# Reading an antibody interface on a helix-hairpin-helix domain

The binder covers a short target helix with exposed alanines, leucine and methionine, along with the more polar loops around it. The target is a helix-hairpin-helix DNA-binding motif class 1 domain-containing protein from Polyangiaceae, and the binder is an antibody Fv.

Target sequence: MLDGGIADAEVPATAVLPDGRVVLNLASAEDLRRLPGIGPTKAAGILALRMKLKRFRKIEDLRRVKGIGRRSLERLRPLCVVDPP

Starting binder: VH: EVQLVESGGGLVQPGGSLRLSCAASGFRFSEYVFHWVRQAPGKGLEWVAYIWPDFDLESYADSVKGRFTISADTSKNTAYLQMNSLRAEDTAVYYCARGASRRDNLILYWGQGTLVTVSS VL: DIQMTQSPSSLSASVGDRVTITCRASQSIYLGLAWYQQKPGKAPKLLIYSASNLLSGVPSRFSGSRSGTDFTLTISSLQPEDFATYYCQQSLDGDGTFGQGTKVEIK

Predicted starting complex, target first:
């Protein structure tokens, strides 16, 4: 990626915890695509929602992303945290 | 080769209007967040607004809400800032800027700036 | 709203000096901080992103660090071309709030 590859590729320690969970308020598109069912389109949608909200306050906020319903949220819940501990 | 070129600045009376343009090239326009950032003479940088065309998402600094409108025309690869009800404190160089990636907050590329002077 | 308080507002230093500029965020922004250099009549240039990562092409004398909500830009050995104004910016949310700037003057 010519325009932002350095930023997108470089900070796994701040967005993925040692136990593998993704930190939603810090995640890049690449970090988010580690999640099951989250391709490039949903990852961009999550980032756009994060910008709209300024930050996520609870994991249920993800339901507002097009294509993330109740069933998808329940699969994601154990795999994410909103903020670093 | 990312390029951003601002235009449309000039002298305007208080209460007047101007529209700034930011012509973009070298990348897929609608995928990125575009910012307007201004700098009053001798002062610091102030973020003004952003737009993310793919999501029809925009936001404004409190100092310009209700007076400024950011927009984009994907067919022309151009972002705009419509400035209405201009005040003396809006006098500044206005920069168009693009995010580094699909990340919303890291500004990597800047235009050269266009000067807006609001004076009687 | 996240406020960025930058200090000092200006400083004078000699070539070869170690220069430190600080920026404090009004609330946690994690690693979401960038540093910019701006020379007179020019647009800002990104130096450091994610608090401590140097952009490709930035001299290694520049470094960034974080302690909680306090962020530091250090120039280990000031050069004549480093005369500029430096800004921090929070890069956590879309508002992109900037610090007030630090003007570095070479004696």
């Amino acid at each position: 990626m010519l325009d932002g590859g350095i930023a997108d590729a470089e900070v796994p320690a701040t967005a993925v915890l040692p136990d593998g969970r993704v930190v939603l308020n810090l995640a890049s598109a690449e970090d988010l695509r580690r999640l099951p069912g989250i391709g490039p389109t949903k990852a961009a949608g999550i980032l756009a929602l994060r910008m709209k909200l300024k930050r996520f306050r609870k994991i249920e906020d993800l339901r507002r992303v097009k294509g993330i319903g109740r069933r998808s949220l329940e699969r994601l819940r154990p795999l994410c945290v909103v903020d670093p501990p | 080769e990312v390029q951003l070129v601002e235009s449309g600045g000039g002298l305007v009376q208080p209460g007047g209007s101007l529209r700034l343009s930011c012509a973009a090239s070298g990348f897929r326009f609608s995928e990125y967040v575009f910012h307007w950032v201004r700098q009053a003479p001798g002062k610091g940088l102030e973020w003004v607004a952003y737009i993310w065309p793919d999501f029809d998402l925009e936001s404004y600094a409190d100092s310009v809400k209700g007076r400024f409108t950011i927009s984009a025309d994907t067919s022309k690869n151009t972002a705009y800032l419509q400035m209405n009800s201009l005040r003396a404190e809006d006098t500044a160089v206005y920069y168009c800027a693009r995010g580094a990636s699909r990340r919303d907050n890291l500004i990597l590329y800047w235009g050269q700036g266009t000067l807006v002077t609001v004076s009687s | 709203d996240i406020q960025m308080t930058q200090s000092p507002s200006s400083l004078s230093a000699s070539v070869g000096d170690r220069v430190t500029i600080t920026c404090r965020a009004s609330q946690s922004i994690y690693l979401g901080l960038a540093w910019y250099q701006q020379k007179p009549g020019k647009a800002p240039k990104l130096l450091i992103y994610s608090a401590s990562n140097l952009l490709s092409g930035v001299p290694s004398r520049f470094s960034g660090s974080r302690s909680g909500t306090d962020f530091t830009l250090t120039i280990s050995s000031l050069q004549p071309e480093d005369f500029a104004t430096y800004y921090c910016q929070q890069s956590l949310d879309g508002d992109g709030t900037f610090g007030q700037g630090t003007k570095v003057e070479i004696k």

Nothing here is measured: the structures are computed, and every verdict on binding rests on a score predicted for the interface. Heavy and light chain residues carry the prefixes H: and L:, target residues carry none, and numbering is sequential along each chain. Each design is compared with the parent sequence, the best so far.

At the start, CDR-H2 lies against the helix from A44 to K52. CDR-H3 reaches D8, S28 and M51, while the light chain touches A7, L26, K54, D83 and P84.

## The light chain rim and the helix face

The first design, L:G32A, is predicted to leave binding about the same. Neither glycine nor alanine holds a steady target contact at this CDR-L1 position, although the pose shifts.

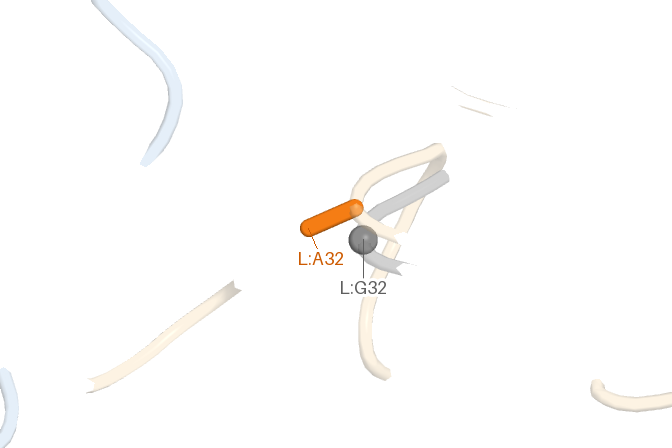
L:G32A has no target residue near enough to draw; close-ups show old side chains in gray, new ones in orange and target residues in blue. Throughout, dashed lines are the polar contacts of just the one model drawn; the description keeps to bonds found in a majority of the models.

H:D104A, L:Y49V and L:S56A together are level with the parent by the score. Alanine keeps the CDR-H3 contact with M51, the framework valine meets A9 where tyrosine met A7, and L:56 stays free. L:S50 gains P12, with no net benefit.

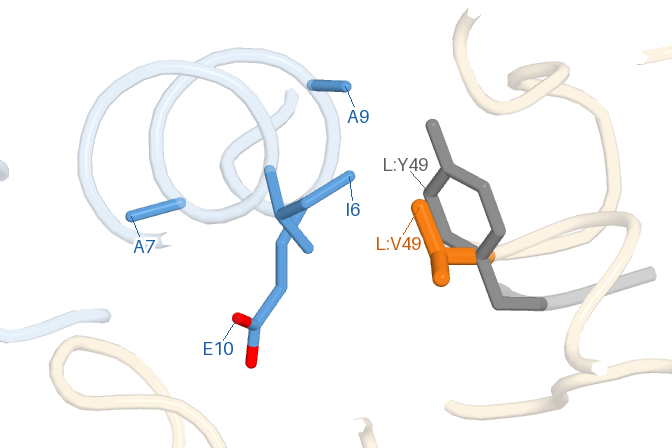
L:Y49V beside target I6, A7, A9 and E10.

Combining H:Y50V, H:L57E and L:Y49N is predicted to impair binding. No reliable pose emerges. In the parent, H:Y50 rests on M51, H:L57 on A48 and K52, and L:Y49 on A7. Smaller or charged side chains may cover the helix poorly, but no swap is isolated.

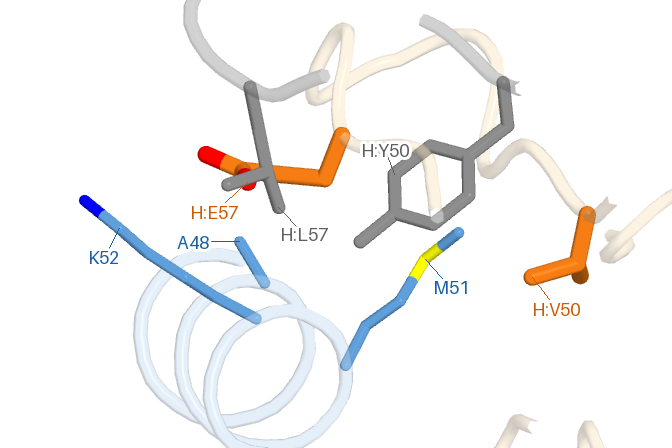
H:L57E and H:Y50V with target A48, M51 and K52.

With H:A100N, L:Y30V and L:S56A, expected affinity holds steady. Valine keeps D83 and P84 but loses the tyrosine's L26 contact and hydrogen bond to D83. H:100 now grazes V11 instead of D3 and G4, and L:56 remains free. In the shifted pose, L:L31 reaches L26, L:Y49 reaches P12 and L:L92 reaches R55, perhaps compensating.

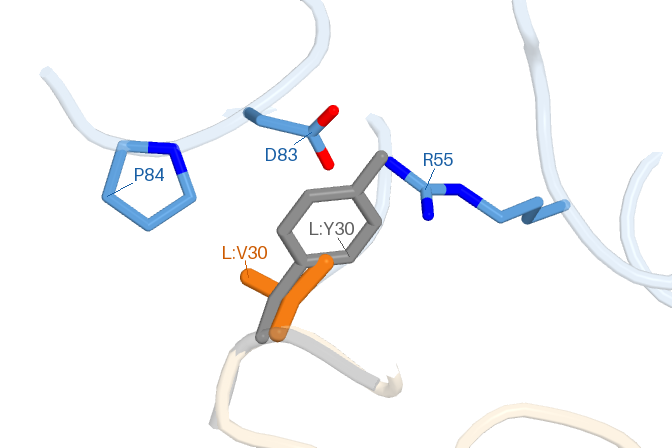
L:Y30V near target R55, D83 and P84, with the old binder laid onto the new pose.

L:L31I also scores alongside the parent. Leucine only brushes V11, whereas isoleucine sits against L26 and the shifted pose brings L:Y49 onto V11. Extra nonpolar contact does not automatically raise predicted affinity.

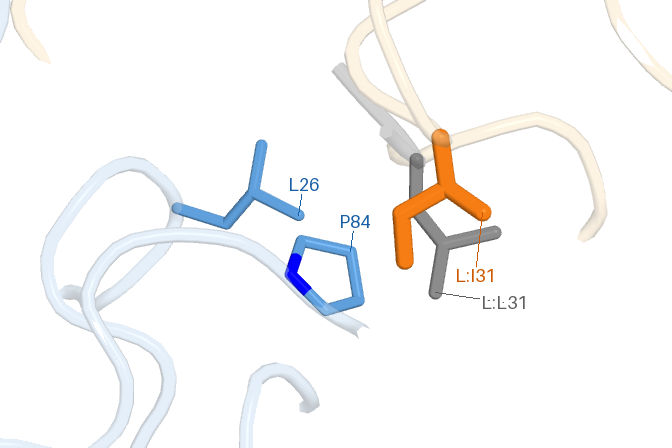
L:L31I near target L26 and P84, with the old binder overlaid on the new pose.

The design carrying H:L57F, H:A100P and L:D95R is inferior by the score. Its placement is too uncertain to read contacts. The swaps enlarge the residue over A48 and K52, constrain the CDR-H3 backbone near D3 and G4, and put a positive charge where L:D95 pairs with K54. Any of these could contribute.

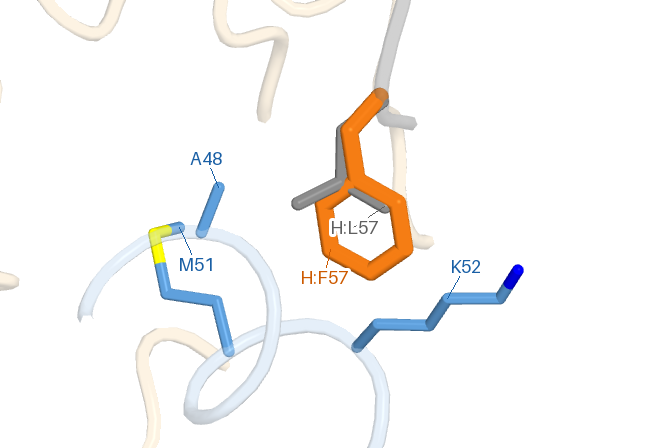
H:L57F with target A48, M51 and K52, the variant laid onto the earlier pose.

## CDR-H3 and the surrounding loops

H:R102S, L:N53S and L:D93E together are expected to enhance affinity. The arginine at H:102 only skims L47; with serine, the pose shifts and this residue's backbone hydrogen-bonds to the backbone of A29. L:53 loses a faint V11 contact, and L:E93 stays against K54. A smaller side chain may let CDR-H3 settle closer, though the credit belongs to the group. All three swaps enter the parent sequence.

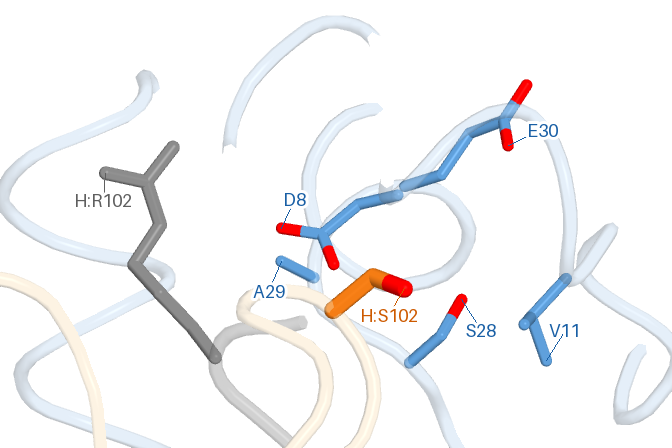
H:R102S among target D8, V11, S28, A29 and E30, with the old binder laid onto the new pose.

Next, H:S101N is predicted to impair binding. Serine has no stable contact, while asparagine lies against V11 and hydrogen-bonds to its backbone. However, the pose moves, separating H:F55 from G45 and H:L57 from K52 and breaking a salt bridge between H:D104 and R50. The local gain appears to cost contact with the helix.

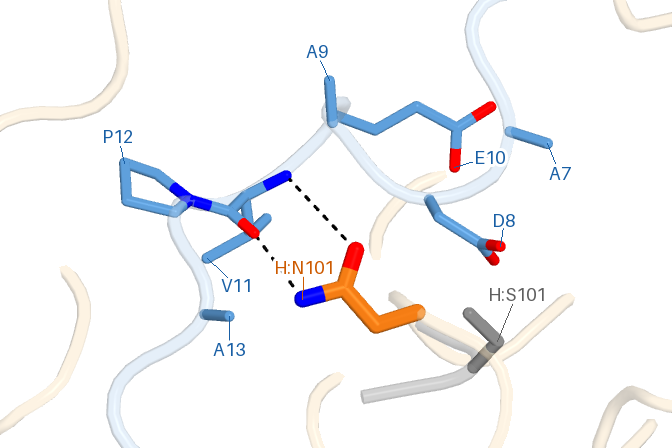
H:S101N along target A7 to A13, with the old binder overlaid on the new pose.

L:D95P makes little difference to predicted binding. The K54 salt bridge disappears and, as the pose shifts, H:V33 leaves M51. In exchange, L:G94 forms a backbone-to-backbone hydrogen bond with K54 and L:E93 meets R55. CDR-L3 seems able to hold this loop in more than one way.

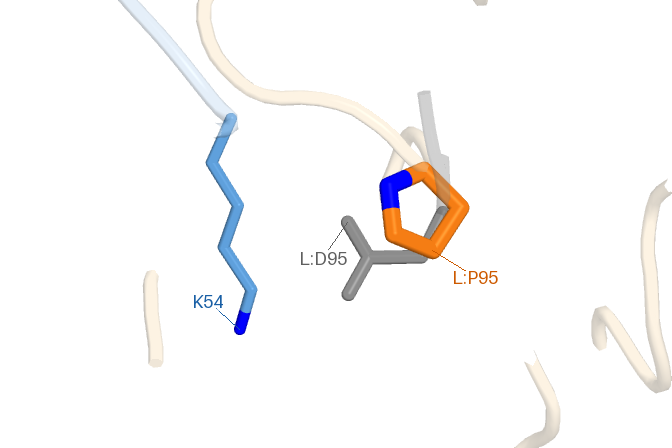
L:D95P beside target K54.

## The CDR1 loops

For H:Y32W, the score is essentially unchanged. The tyrosine touches D3 in the starting design but has no lasting contact in the current parent, and the larger tryptophan finds none either.

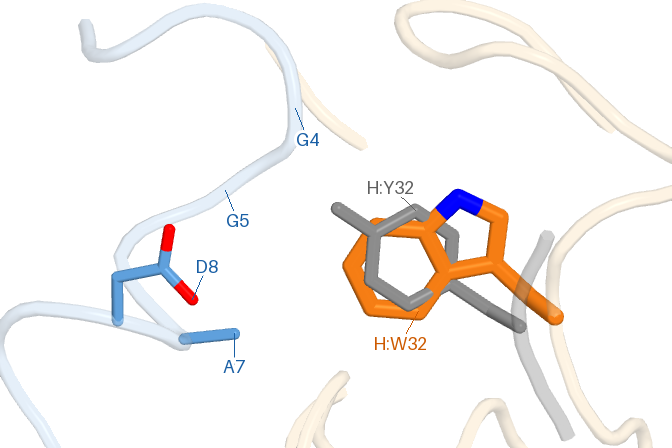
H:Y32W with target G4, G5, A7 and D8.

L:L31N is superior by the score. Leucine here now lacks a steady contact, and asparagine only lightly touches T14 and L26. A small polar group may suit this exposed rim, but such faint contacts do not establish a cause. The parent sequence takes on L:N31.

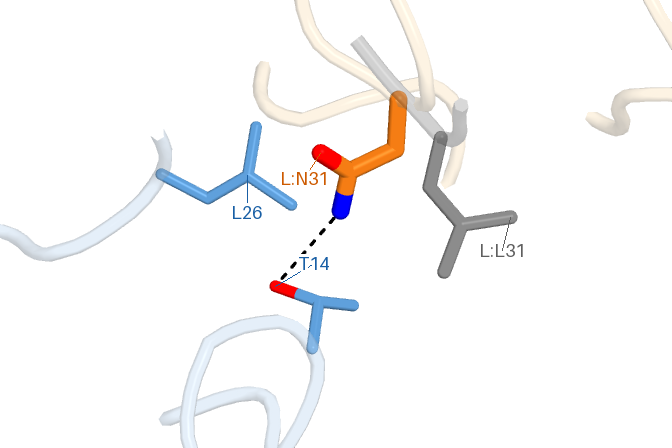
L:L31N near target T14 and L26.

The swap H:E31N is expected to reduce affinity. Neither residue has a steady target contact, yet the pose shifts: H:D104 loses L47 and its salt bridge to R50, and L:L92 loses R55. The contacts do not explain how this CDR-H1 position causes the movement.

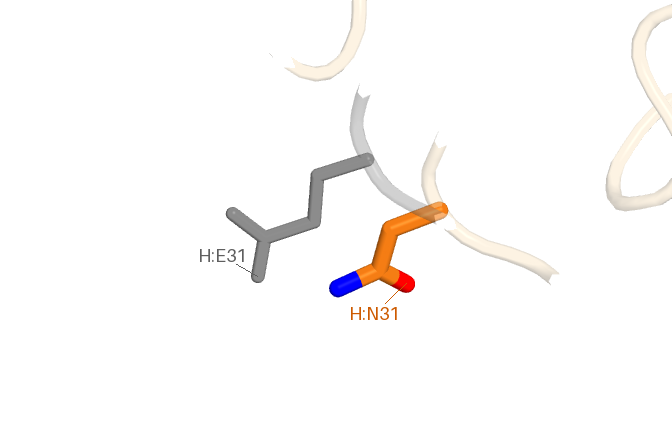
H:E31N, with no target residue close enough to draw.

## The helix face and its borders

Together, H:F55Y, H:L57E and L:S56R are predicted to impair binding severely. The complex has no dependable pose. The parent's H:F55 covers A44, G45 and A48, with H:L57 alongside on A48 and K52, while L:S56 grazes G5 and E10. Adding a hydroxyl and a carboxylate over a largely nonpolar patch is a plausible cost, though the arginine cannot be excluded.

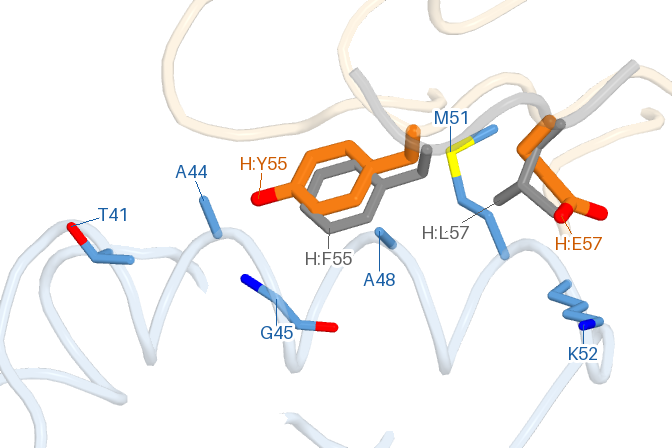
H:F55Y and H:L57E facing target T41, A44, G45, A48, M51 and K52.

H:D104P is predicted to improve binding. Proline keeps the contacts with L47 and M51 while giving up the R50 salt bridge, and L:S56 settles against E10. Its nonpolar ring may suit these neighbors and steady CDR-H3. Alanine brought no gain here in an earlier combination, so removing the charge may not be the whole explanation. H:P104 joins the parent sequence.

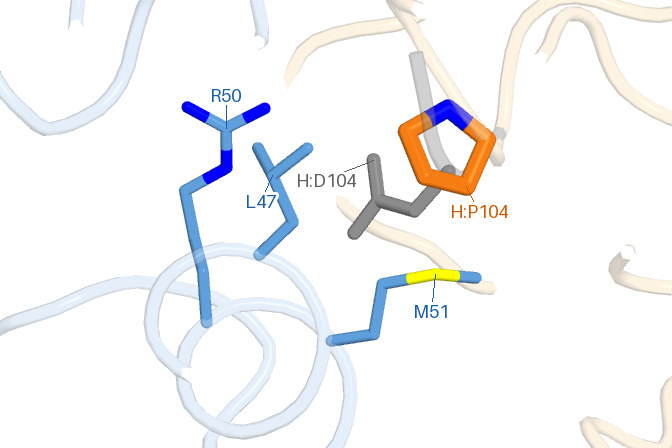
H:D104P with target L47, R50 and M51.

Expected affinity stays about level with H:A100N, L:L92Y and L:D95P. Tyrosine extends the leucine's R55 contact to N25 and D83, hydrogen-bonding to the latter. H:100, previously free, brushes A7, and H:S102 gains a hydrogen bond to E30. Proline again trades the K54 salt bridge for a backbone bond from L:G94. The richer polar network may merely replace bonds to water.

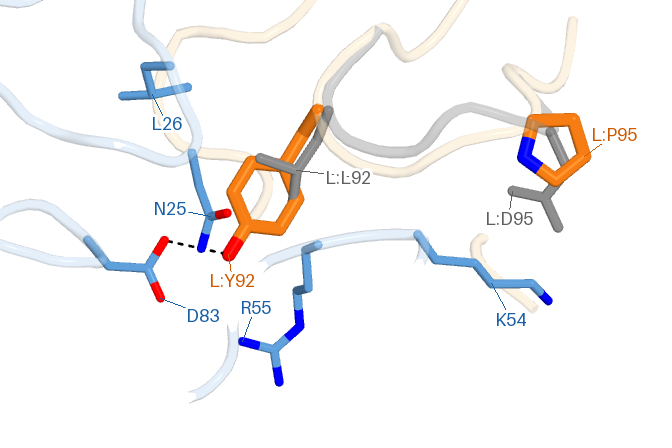
L:L92Y and L:D95P with target N25, L26, K54, R55 and D83.

H:W52F is inferior to the parent by the score. Tryptophan spans L47, A48 and M51, whereas phenylalanine reaches only the last two. The larger ring system appears necessary to cover the full patch.

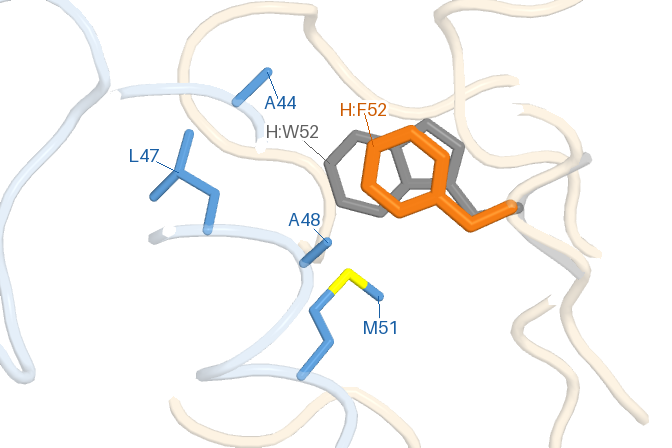
H:W52F against target A44, L47, A48 and M51.

With H:F55L, affinity is expected to fall sharply. Leucine keeps A48 and picks up L47 but abandons A44 and G45, and H:R103 loses its hydrogen bond to the L26 backbone. Alanine and glycine leave a flat stretch of helix, which probably suits a ring better than a branched chain.

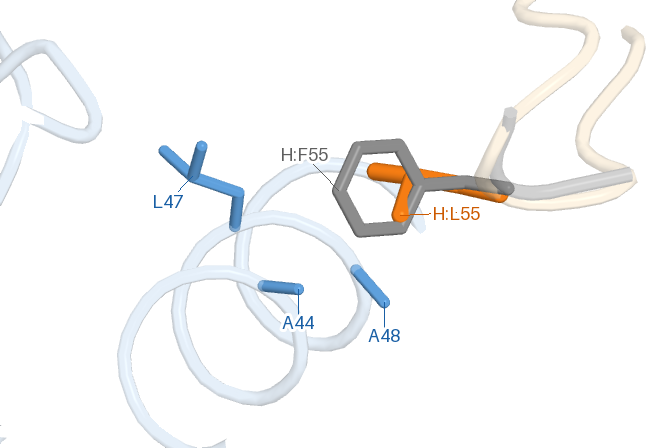
H:F55L near target A44, L47 and A48, with the old binder laid onto the new pose.

The combination of H:Y50D, H:Y109F and L:S50R is far inferior by the score. H:Y50 both lies on M51 and hydrogen-bonds to its backbone, but aspartate hardly reaches it. H:109 gains G4, and L:50 turns a faint T14 contact into a hydrogen bond. The shifted pose also brings L:N31 to T14, L:Y49 to I6 and L:L92 to L26, while parting L:Y30 from D83, L:S56 from E10 and L:E93 from K54. Uncovering M51 is a likely cost, although it is not tested alone.

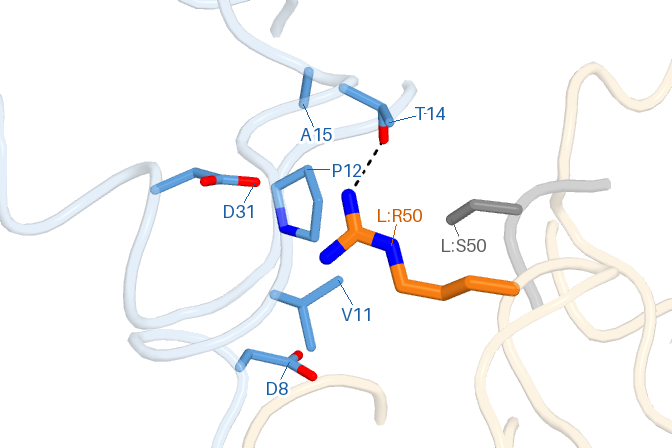
L:S50R among target D8, V11, P12, T14, A15 and D31.

## What the target asks of a binder

The best design carries H:R102S, H:D104P, L:L31N, L:N53S and L:D93E. It is far superior to the start by the score, and its interface is confidently predicted.

Final binder: VH: EVQLVESGGGLVQPGGSLRLSCAASGFRFSEYVFHWVRQAPGKGLEWVAYIWPDFDLESYADSVKGRFTISADTSKNTAYLQMNSLRAEDTAVYYCARGASSRPNLILYWGQGTLVTVSS VL: DIQMTQSPSSLSASVGDRVTITCRASQSIYNGLAWYQQKPGKAPKLLIYSASSLLSGVPSRFSGSRSGTDFTLTISSLQPEDFATYYCQQSLEGDGTFGQGTKVEIK

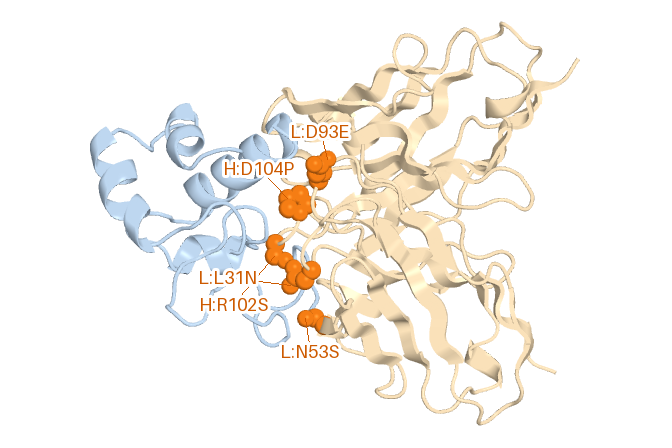
The final complex, with the target in pale blue, the binder in pale orange and side chains that differ from the start as orange spheres.

The predictions favor broad aromatic and nonpolar cover of target A44, G45, L47, A48 and M51. The clearest evidence is for phenylalanine at H:55 and tryptophan at H:52. H:Y50 and H:L57 are also worth keeping, though their replacements come only in combinations, and H:V33 and H:N105 complete the cover of M51.

In CDR-H3, the favored arrangement has proline at H:104 against L47 and M51, serine at H:101, and a small H:102 whose backbone pairs with A29. H:R103 hydrogen-bonds to T14 and the L26 backbone.

The light chain rim is more tolerant. L:Y30 covers L26, D83 and P84, asparagine is preferred at L:31, and CDR-L3 can hold K54 and R55 with or without its salt bridge.

The predictions argue against shrinking the CDR-H2 rings, introducing acidic residues over the helix face, replacing H:E31 with asparagine, and gaining an outlying contact at the expense of the helix.